Antibody Fv variants against an integron gene cassette protein from Hyphomicrobiales

Target sequence: MTNDIQTIDRKIAAFAVETFLKAGFLLGVNDGDTTTITRSRDAVAILSAMFTTDQDRLLVYRHCDNKYFGWVLFIYGNTGWDVINDYTGNIEGVMVAVGAYAQEFEPAAREC

Starting design: VH: EVQLLESGGGLVQPGGSLRLSCAASGFTFSDHRMMWVRQAPGKGLEWVSGILIARGRTVYADSVKGRFTISRDNSKNTLYLQMNSLRAEDTAVYYCAYESFDFDTGTRTDIWGQGTMVTVSS VL: DIQMTQSPSTLSASVGDRVTITCRASQSIRSLLAWYQQKPGKAPKLLIYKASTLQSGVPSRFSGSGSGTEFTLTISSLQPDDFATYYCQQYGRYYTFGQGTKVEIK

This is the structural model for those sequences.
């Protein structure tokens, strides 16, 4: 039961990484204390820096000028539809897709 | 220049209600988590409540849960605290505040208002 | 639900003294600890964040150390402007303040 929830949380966070990279952003990872990677397009490196604590803040940078743009906070150990804790408004376009993916793991809402 | 200005404090009887406001200026209000912190006369700081950016999620200290409601109006750059069922122990100066955290540089900046006094007394 | 406990509650010191204030968290907060200074009638002022990083404009006589559950604020040579109340604050999971330490003139 707990492992299934953590697996869903990780799938949602990993989907966000892929979605931001496909949209052309660079990413960084803050684990709740330390920023361990910045301005990366390497999905393997980014994902390897994640999932070491109960949270990750995914830092979003524009590729054209490397400027910091926004963030999304994932808190693990919740149900899949709640893992997205908060995010800055300027990345809403990407987060719509991530939210839709997260809802695929919410069976009670889909039964209606 | 960044400013937070609390208002709406005053004298109220136990069991009464009061609504605090915090007017924000000089920053993009909608991009920040906001909070209320209180300090009873001669006592320490107590975090009361916080409100998130995108999810509209609110969080409360156990001492106020069920009685206080935090909210925000991004179109008016204003944070609110609705306080119901007030008790003598709610007597305090109430501050609104936020932290601005630049995760790229690791820099933290705090902005606090000057506070508004709420007195709950017969 | 992270509780923060400061000691001492009150500290008497003279100008020039080295002052040490400690703060204990009920569970690990890694380095997500801030120190505030507050003078009567004023809002708190951030001195230190991330346990040991001085906020811009804070004199170098202030320093912080610690990680996990034990943290220390040190004022290397107390100045007249430093008589105030000091609070620790965890910011890893929402916020919790310590009870405060009042630094008084001896």
């Amino acid at each position: 039961m707990t492992n299934d929830i953590q697996t869903i949380d990780r799938k949602i966070a990993a989907f966000a990484v892929e979605t931001f990279l496909k949209a052309g952003f660079l990413l960084g990872v803050n684990d709740g204390d330390t920023t361990t990677i910045t301005r990366s397009r390497d999905a393997v490196a980014i994902l390897s820096a994640m999932f070491t604590t109960d949270q990750d803040r995914l830092l979003v940078y524009r590729h054209c000028d490397n400027k910091y743009f926004g963030w999304v906070l994932f808190i693990y150990g919740n149900t899949g539809w709640d893992v997205i804790n908060d995010y800055t408004g300027n990345i809403e376009g990407v987060m719509v897709a991530v939210g839709a993916y997260a809802q695929e793991f919410e069976p009670a809402a889909r039964e209606c | 220049e960044v400013q937070l200005l609390e208002s709406g404090g005053g004298l109220v009887q136990p069991g009464g209600s009061l609504r605090l406001s915090c007017a924000a200026s000089g920053f993009t209000f909608s991009d920040h988590r906001m909070m209320w912190v209180r300090q009873a006369p001669g006592k320490g700081l107590e975090w009361v409540s916080g409100i998130l950016i995108a999810r509209g999620r609110t969080v409360y200290a156990d001492s106020v849960k069920g009685r206080f409601t935090i909210s925000r109006d991004n179109s008016k750059n204003t944070l609110y605290l609705q306080m119901n069922s007030l008790r003598a122990e709610d007597t305090a100066v109430y501050y609104c505040a936020y932290e601005s955290f630049d995760f790229d540089t690791g820099t933290r900046t705090d902005i606090w208002g000057q506070g508004t006094m709420v007195t709950v007394s017969s | 639900d992270i509780q923060m406990t400061q000691s001492p509650s009150t500290l008497s010191a003279s100008v020039g003294d080295r002052v040490t204030i400690t703060c204990r968290a009920s569970q690990s907060i890694r380095s997500l600890l801030a120190w505030y200074q507050q003078k009567p009638g004023k809002a708190p002022k951030l001195l230190i964040y991330k346990a040991s990083t001085l906020q811009s404009g804070v004199p170098s006589r202030f320093s912080g150390s610690g990680s996990g559950t034990e943290f220390t604020l040190t004022i290397s040579s107390l100045q007249p402007d430093d008589f105030a109340t000091y609070y620790c604050q965890q910011y890893g999971r929402y916020y919790t303040f310590g009870q405060g330490t009042k630094v008084e003139i001896k």

The site on this integron gene cassette protein spanned several strands and neighbouring loops. VH R33 and CDR-H2 gathered around target N85, D86 and Y87, with VH I53 also against target W71. In CDR-H3, VH F103 lay on target R57, L59 and W71, and VH D104 paired with target R39. CDR-L1 met the loop at target D31 and G32.

Binder residues carry VH or VL, all others belong to the target, and numbering is sequential along each chain. All structures and outcomes came from computational predictions of the interface, and none was measured. The starting sequence was the first working design.

Predicted affinity after VH R57K was essentially unchanged, and the mutation was not kept. Arginine and lysine both only grazed target D82, although VH R55 gained a salt bridge to it.

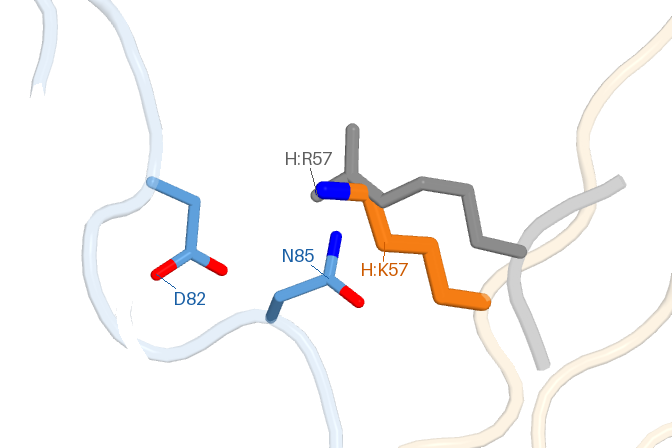
VH R57K near target D82 and N85, with the old side chain gray, the new one orange and target residues blue. These views use one predicted model apiece and draw its polar contacts as dashes; the description keeps to bonds found in a majority of the models.

For VH I53Y, the prediction was that binding fell sharply. Isoleucine had rested against target W71 and D86, with a backbone hydrogen bond to D86. The tyrosine variant could not be placed reliably, so a lack of room for the ring is only a guess.

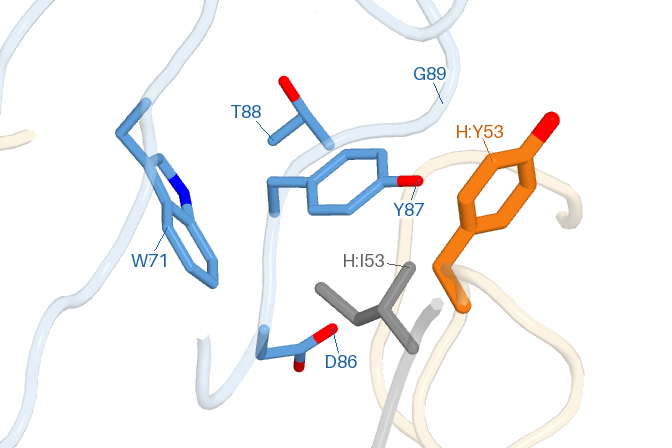
VH I53Y with target W71, D86 and Y87.

In silico, the VH R55W variant's affinity was on par with the working design, which stayed as it was. Tryptophan kept the contact with target Y87 and replaced a hydrogen bond to the I84 backbone with packing, apparently an even trade.

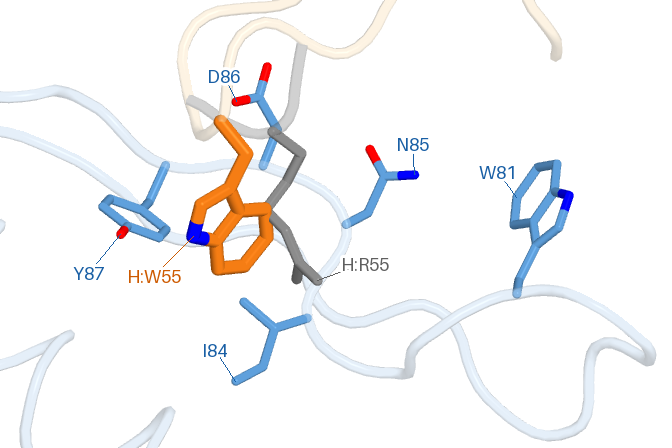
VH R55W with target I84, N85 and Y87.

Modelled affinity after VH I53V, VH D104N and VL L32D together was reduced. The pose shifted, VH N104 lost the aspartate's hold on target R39, Y61 and Y68, and VL D32 brought a negative charge close to target D54. Any of these could have contributed.

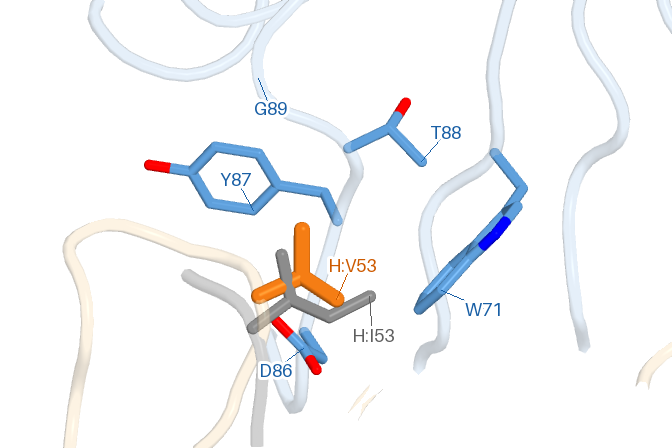
VH I53V with target W71, D86, Y87 and T88.

The computed call for VH I53T was that binding went down. Threonine added hydrogen bonds to target D86 and the Y87 backbone but left W71, suggesting that polar contacts could not replace nonpolar packing here.

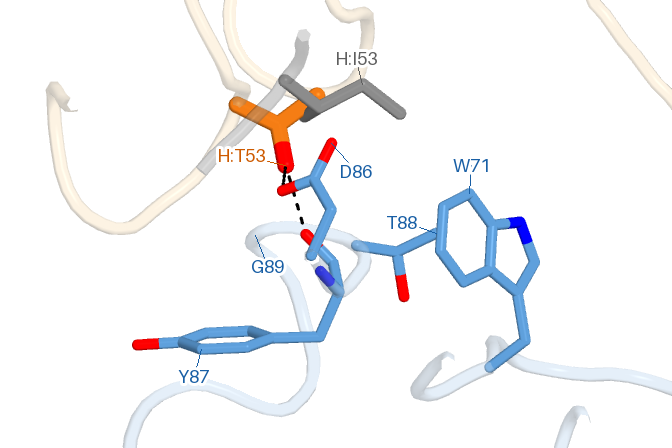
VH I53T with target W71, D86 and Y87.

The variant combining VH D31S, VH R55K and VL R30K about matched the working design in predicted affinity and was set aside. VH position 31 made no lasting contact either way. VH K55 lost the hydrogen bond to the target I84 backbone, while VL K30 exchanged one to the target D31 backbone for packing against D33.

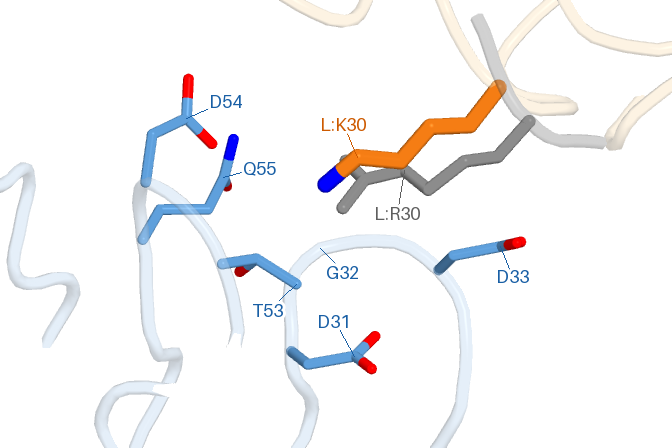
VL R30K with target D31, G32 and D33.

Expected affinity after VH I53V alone was reduced. Valine still reached target W71, but the pose shifted and its packing moved from D86 to Y87 and T88. Removing a single carbon was thus enough to hurt, and may explain part of the earlier combined loss.

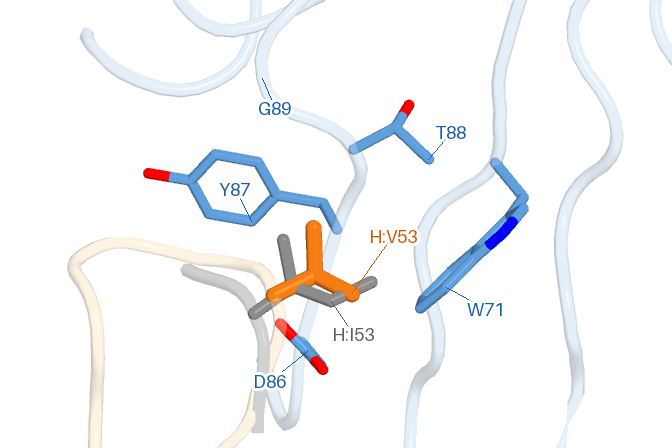
VH I53V with target W71, D86, Y87 and T88.

For VH I53P, predicted binding was far down, and no dependable pose emerged. Proline lacks an amide hydrogen and constrains the backbone, which may have disrupted the backbone hydrogen bonding between this loop and target D86.

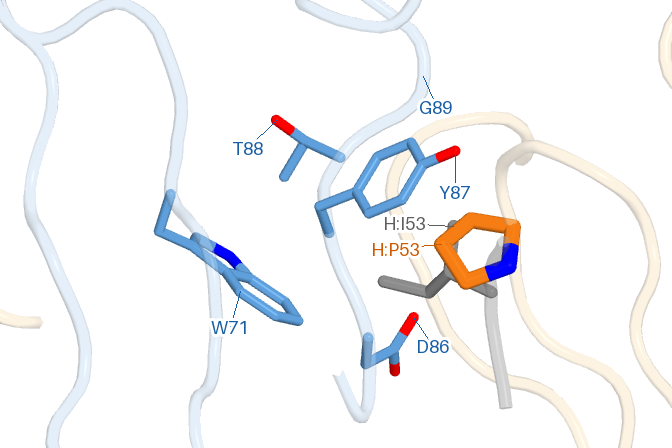
VH I53P with target W71, D86 and Y87.

In silico, the VH R55M variant's affinity was level with the working design, so arginine stayed. Methionine lay along target I84, N85 and Y87 without the hydrogen bond to the I84 backbone. As with tryptophan and lysine, the position seemed tolerant.

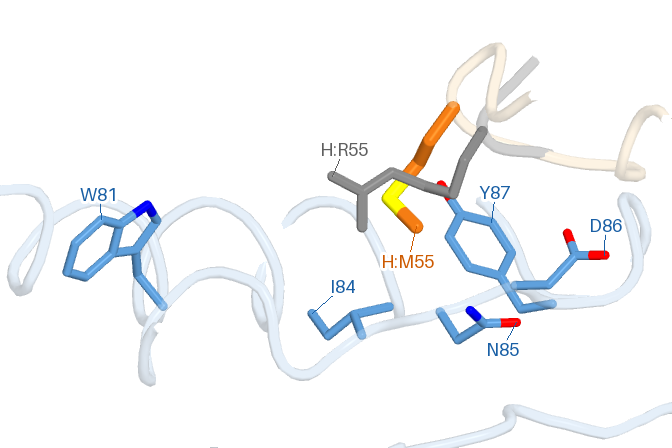
VH R55M with target I84, N85 and Y87.

Computed affinity after VH A54L was reduced. Leucine kept alanine's contacts with target D86 and Y87 and added packing on D86. VH R55 lost its bond to the I84 backbone, but neutral variants had lost that too, so the contacts did not explain the decline.

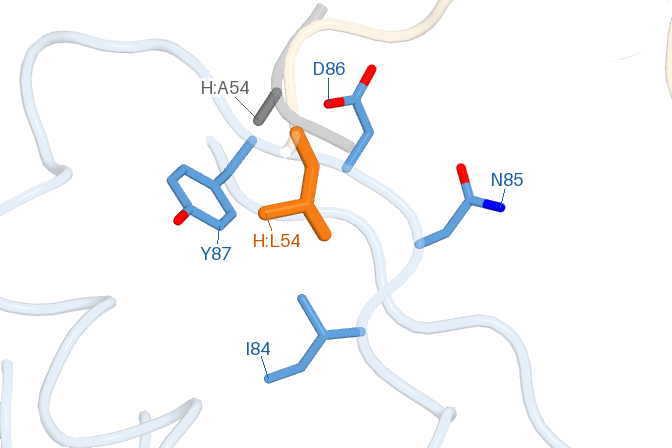
VH A54L with target I84, D86 and Y87.

The prediction for VL S31D was flat binding, and serine was retained. It had only brushed target D33, and placing a like charge nearby carried little apparent cost.

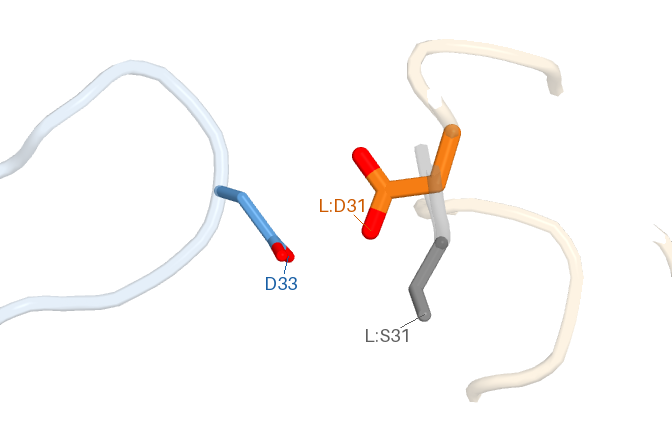
VL S31D with target D33.

The VL L32R variant's modelled affinity improved over the working design, and the mutation was carried forward. Leucine had touched only target G32. Arginine kept that contact, formed salt bridges with D33 and D54, hydrogen bonded to the D31 and G32 backbones and lay against Q55. A long, positive side chain plausibly suited this acidic patch, where aspartate had earlier met a like charge.

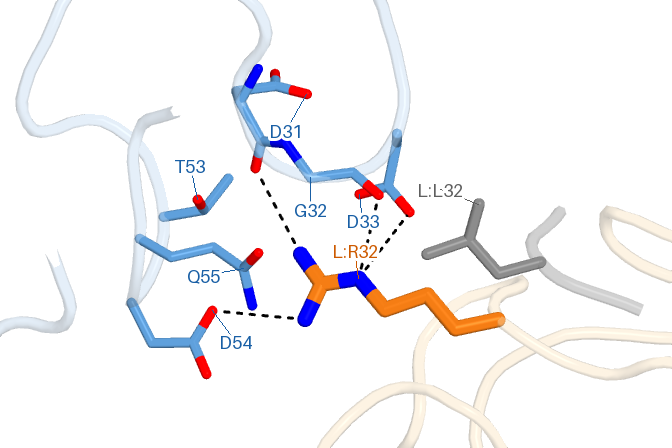
VL L32R with target D31, G32, D33, D54 and Q55.

Predicted affinity after VL R30F was improved, and it joined VL L32R in the working design. Phenylalanine gave up the salt bridge that VL R30 had by then formed with target D33, and extended its packing from T53 to D54. VL S31 and VL K50 engaged D33 instead, and VL R32 gained a hydrogen bond to T53, so the whole loop may have seated better.

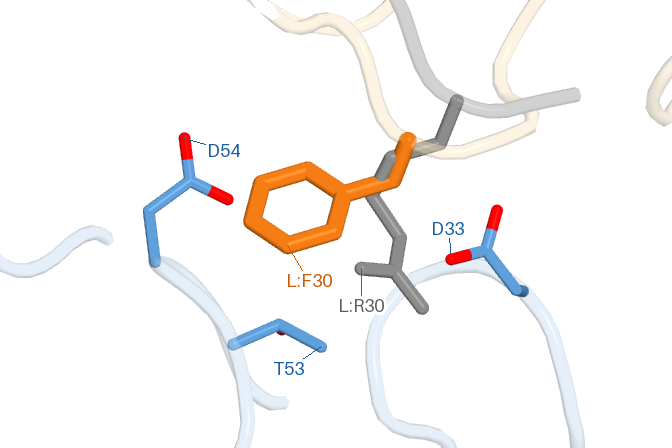
VL R30F with target D33, T53 and D54.

For VH D104Y, computed binding was flat, and the mutation was dropped. The salt bridge to target R39 gave way to a glancing contact, suggesting that this charge pair was not essential.

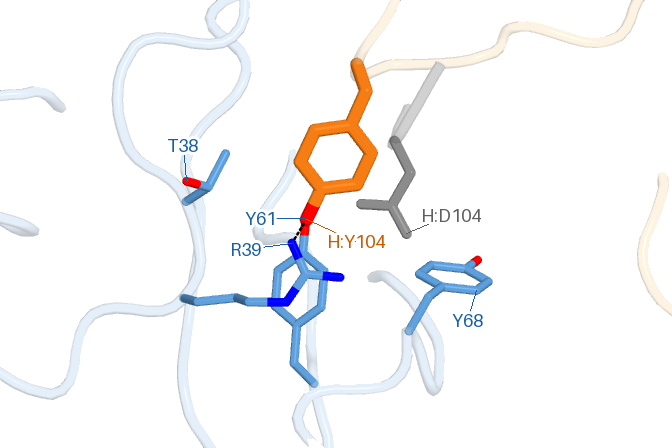
VH D104Y with target R39, Y61 and Y68.

In silico, the affinity of the variant with VH R33K, VH F103L and VL R93S declined steeply relative to the working design. VH K33 lost the hydrogen bond to target N85 and the salt bridge to D86. VH L103 held target R57 but no longer N30 or L59. VL S93 gave up a salt bridge to D54 and contacts with I75 and the Y76 backbone. Each shorter side chain lost contacts, and their effects could not be separated.

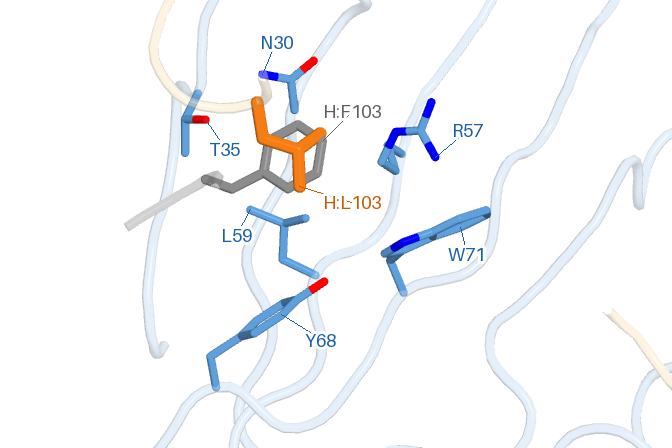
VH F103L with target N30, R57 and L59.

Expected affinity after VH F29I, VH L52K and VH D104E was improved, and all three entered the working design. VH K52 preserved leucine's packing against target N85 and D86 and added a hydrogen bond to the N85 backbone. VH E104 kept the salt bridge to R39, and VH position 29 had no stable contact before or after. An unfavourable approach between VH R33 and target R57 also disappeared. That relief and the new bond may have helped, but no mutation was tested alone.

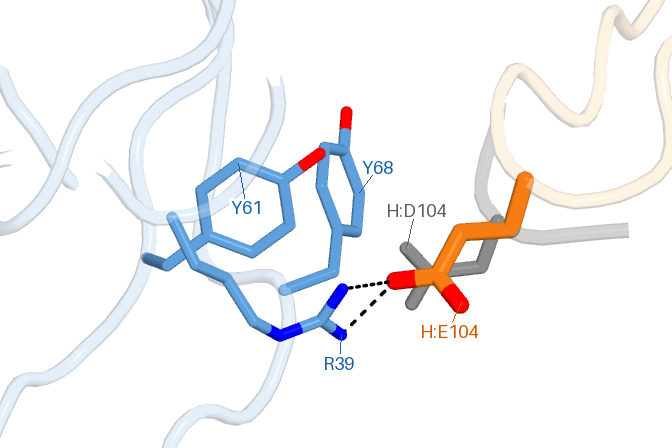
VH D104E with target R39, Y61 and Y68.

The call for VH F103L, VL S31N and VL G92Q together was a large drop in predicted binding. VH L103 touched target L59 and Y68 but left N30 and R57. VL N31 and VL Q92 lost the backbone hydrogen bonds to target D33 and Q55, respectively, perhaps because larger side chains fitted poorly. Both variants containing VH F103L fell steeply, which cast suspicion on it without isolating it.

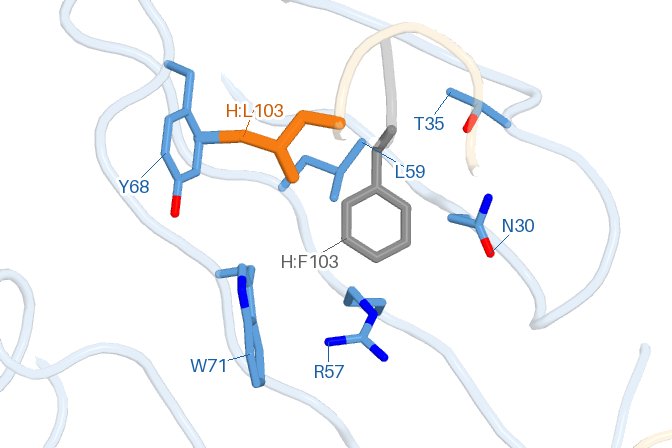
VH F103L with target N30, R57, L59 and Y68.

The best design overall carried VH F29I, VH L52K, VH D104E, VL R30F and VL L32R. Its interface was modelled with confidence, and its predicted binding was far better than that of the start.

Final design: VH: EVQLLESGGGLVQPGGSLRLSCAASGFTISDHRMMWVRQAPGKGLEWVSGIKIARGRTVYADSVKGRFTISRDNSKNTLYLQMNSLRAEDTAVYYCAYESFDFETGTRTDIWGQGTMVTVSS VL: DIQMTQSPSTLSASVGDRVTITCRASQSIFSRLAWYQQKPGKAPKLLIYKASTLQSGVPSRFSGSGSGTEFTLTISSLQPDDFATYYCQQYGRYYTFGQGTKVEIK

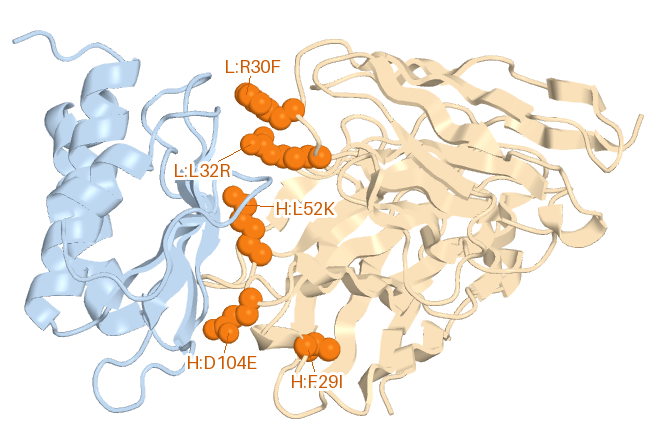
The final complex, with the target pale blue, the binder pale orange and the changed side chains as orange spheres.

The predictions favor a binder that meets the acidic patch at target D33 and D54 with arginine at VL 32, supported by an aromatic ring at VL 30 against T53 and D54. Around target W71 and N85 to Y87, they favor isoleucine at VH 53 and a small alanine at VH 54, both with backbone hydrogen bonds to D86. Evidence from combined mutations, which is less certain, supports lysine at VH 52, arginine at VH 33 and VL 93 for their salt bridges, phenylalanine at VH 103 over target N30, R57 and L59, and glycine at VL 92.

VH 55, VH 57 and VH 104 tolerated the single substitutions tried. The changes to avoid are tyrosine, proline, threonine or valine at VH 53, leucine at VH 54 and, more tentatively, an acid at VL 32 or a smaller side chain at VH 103.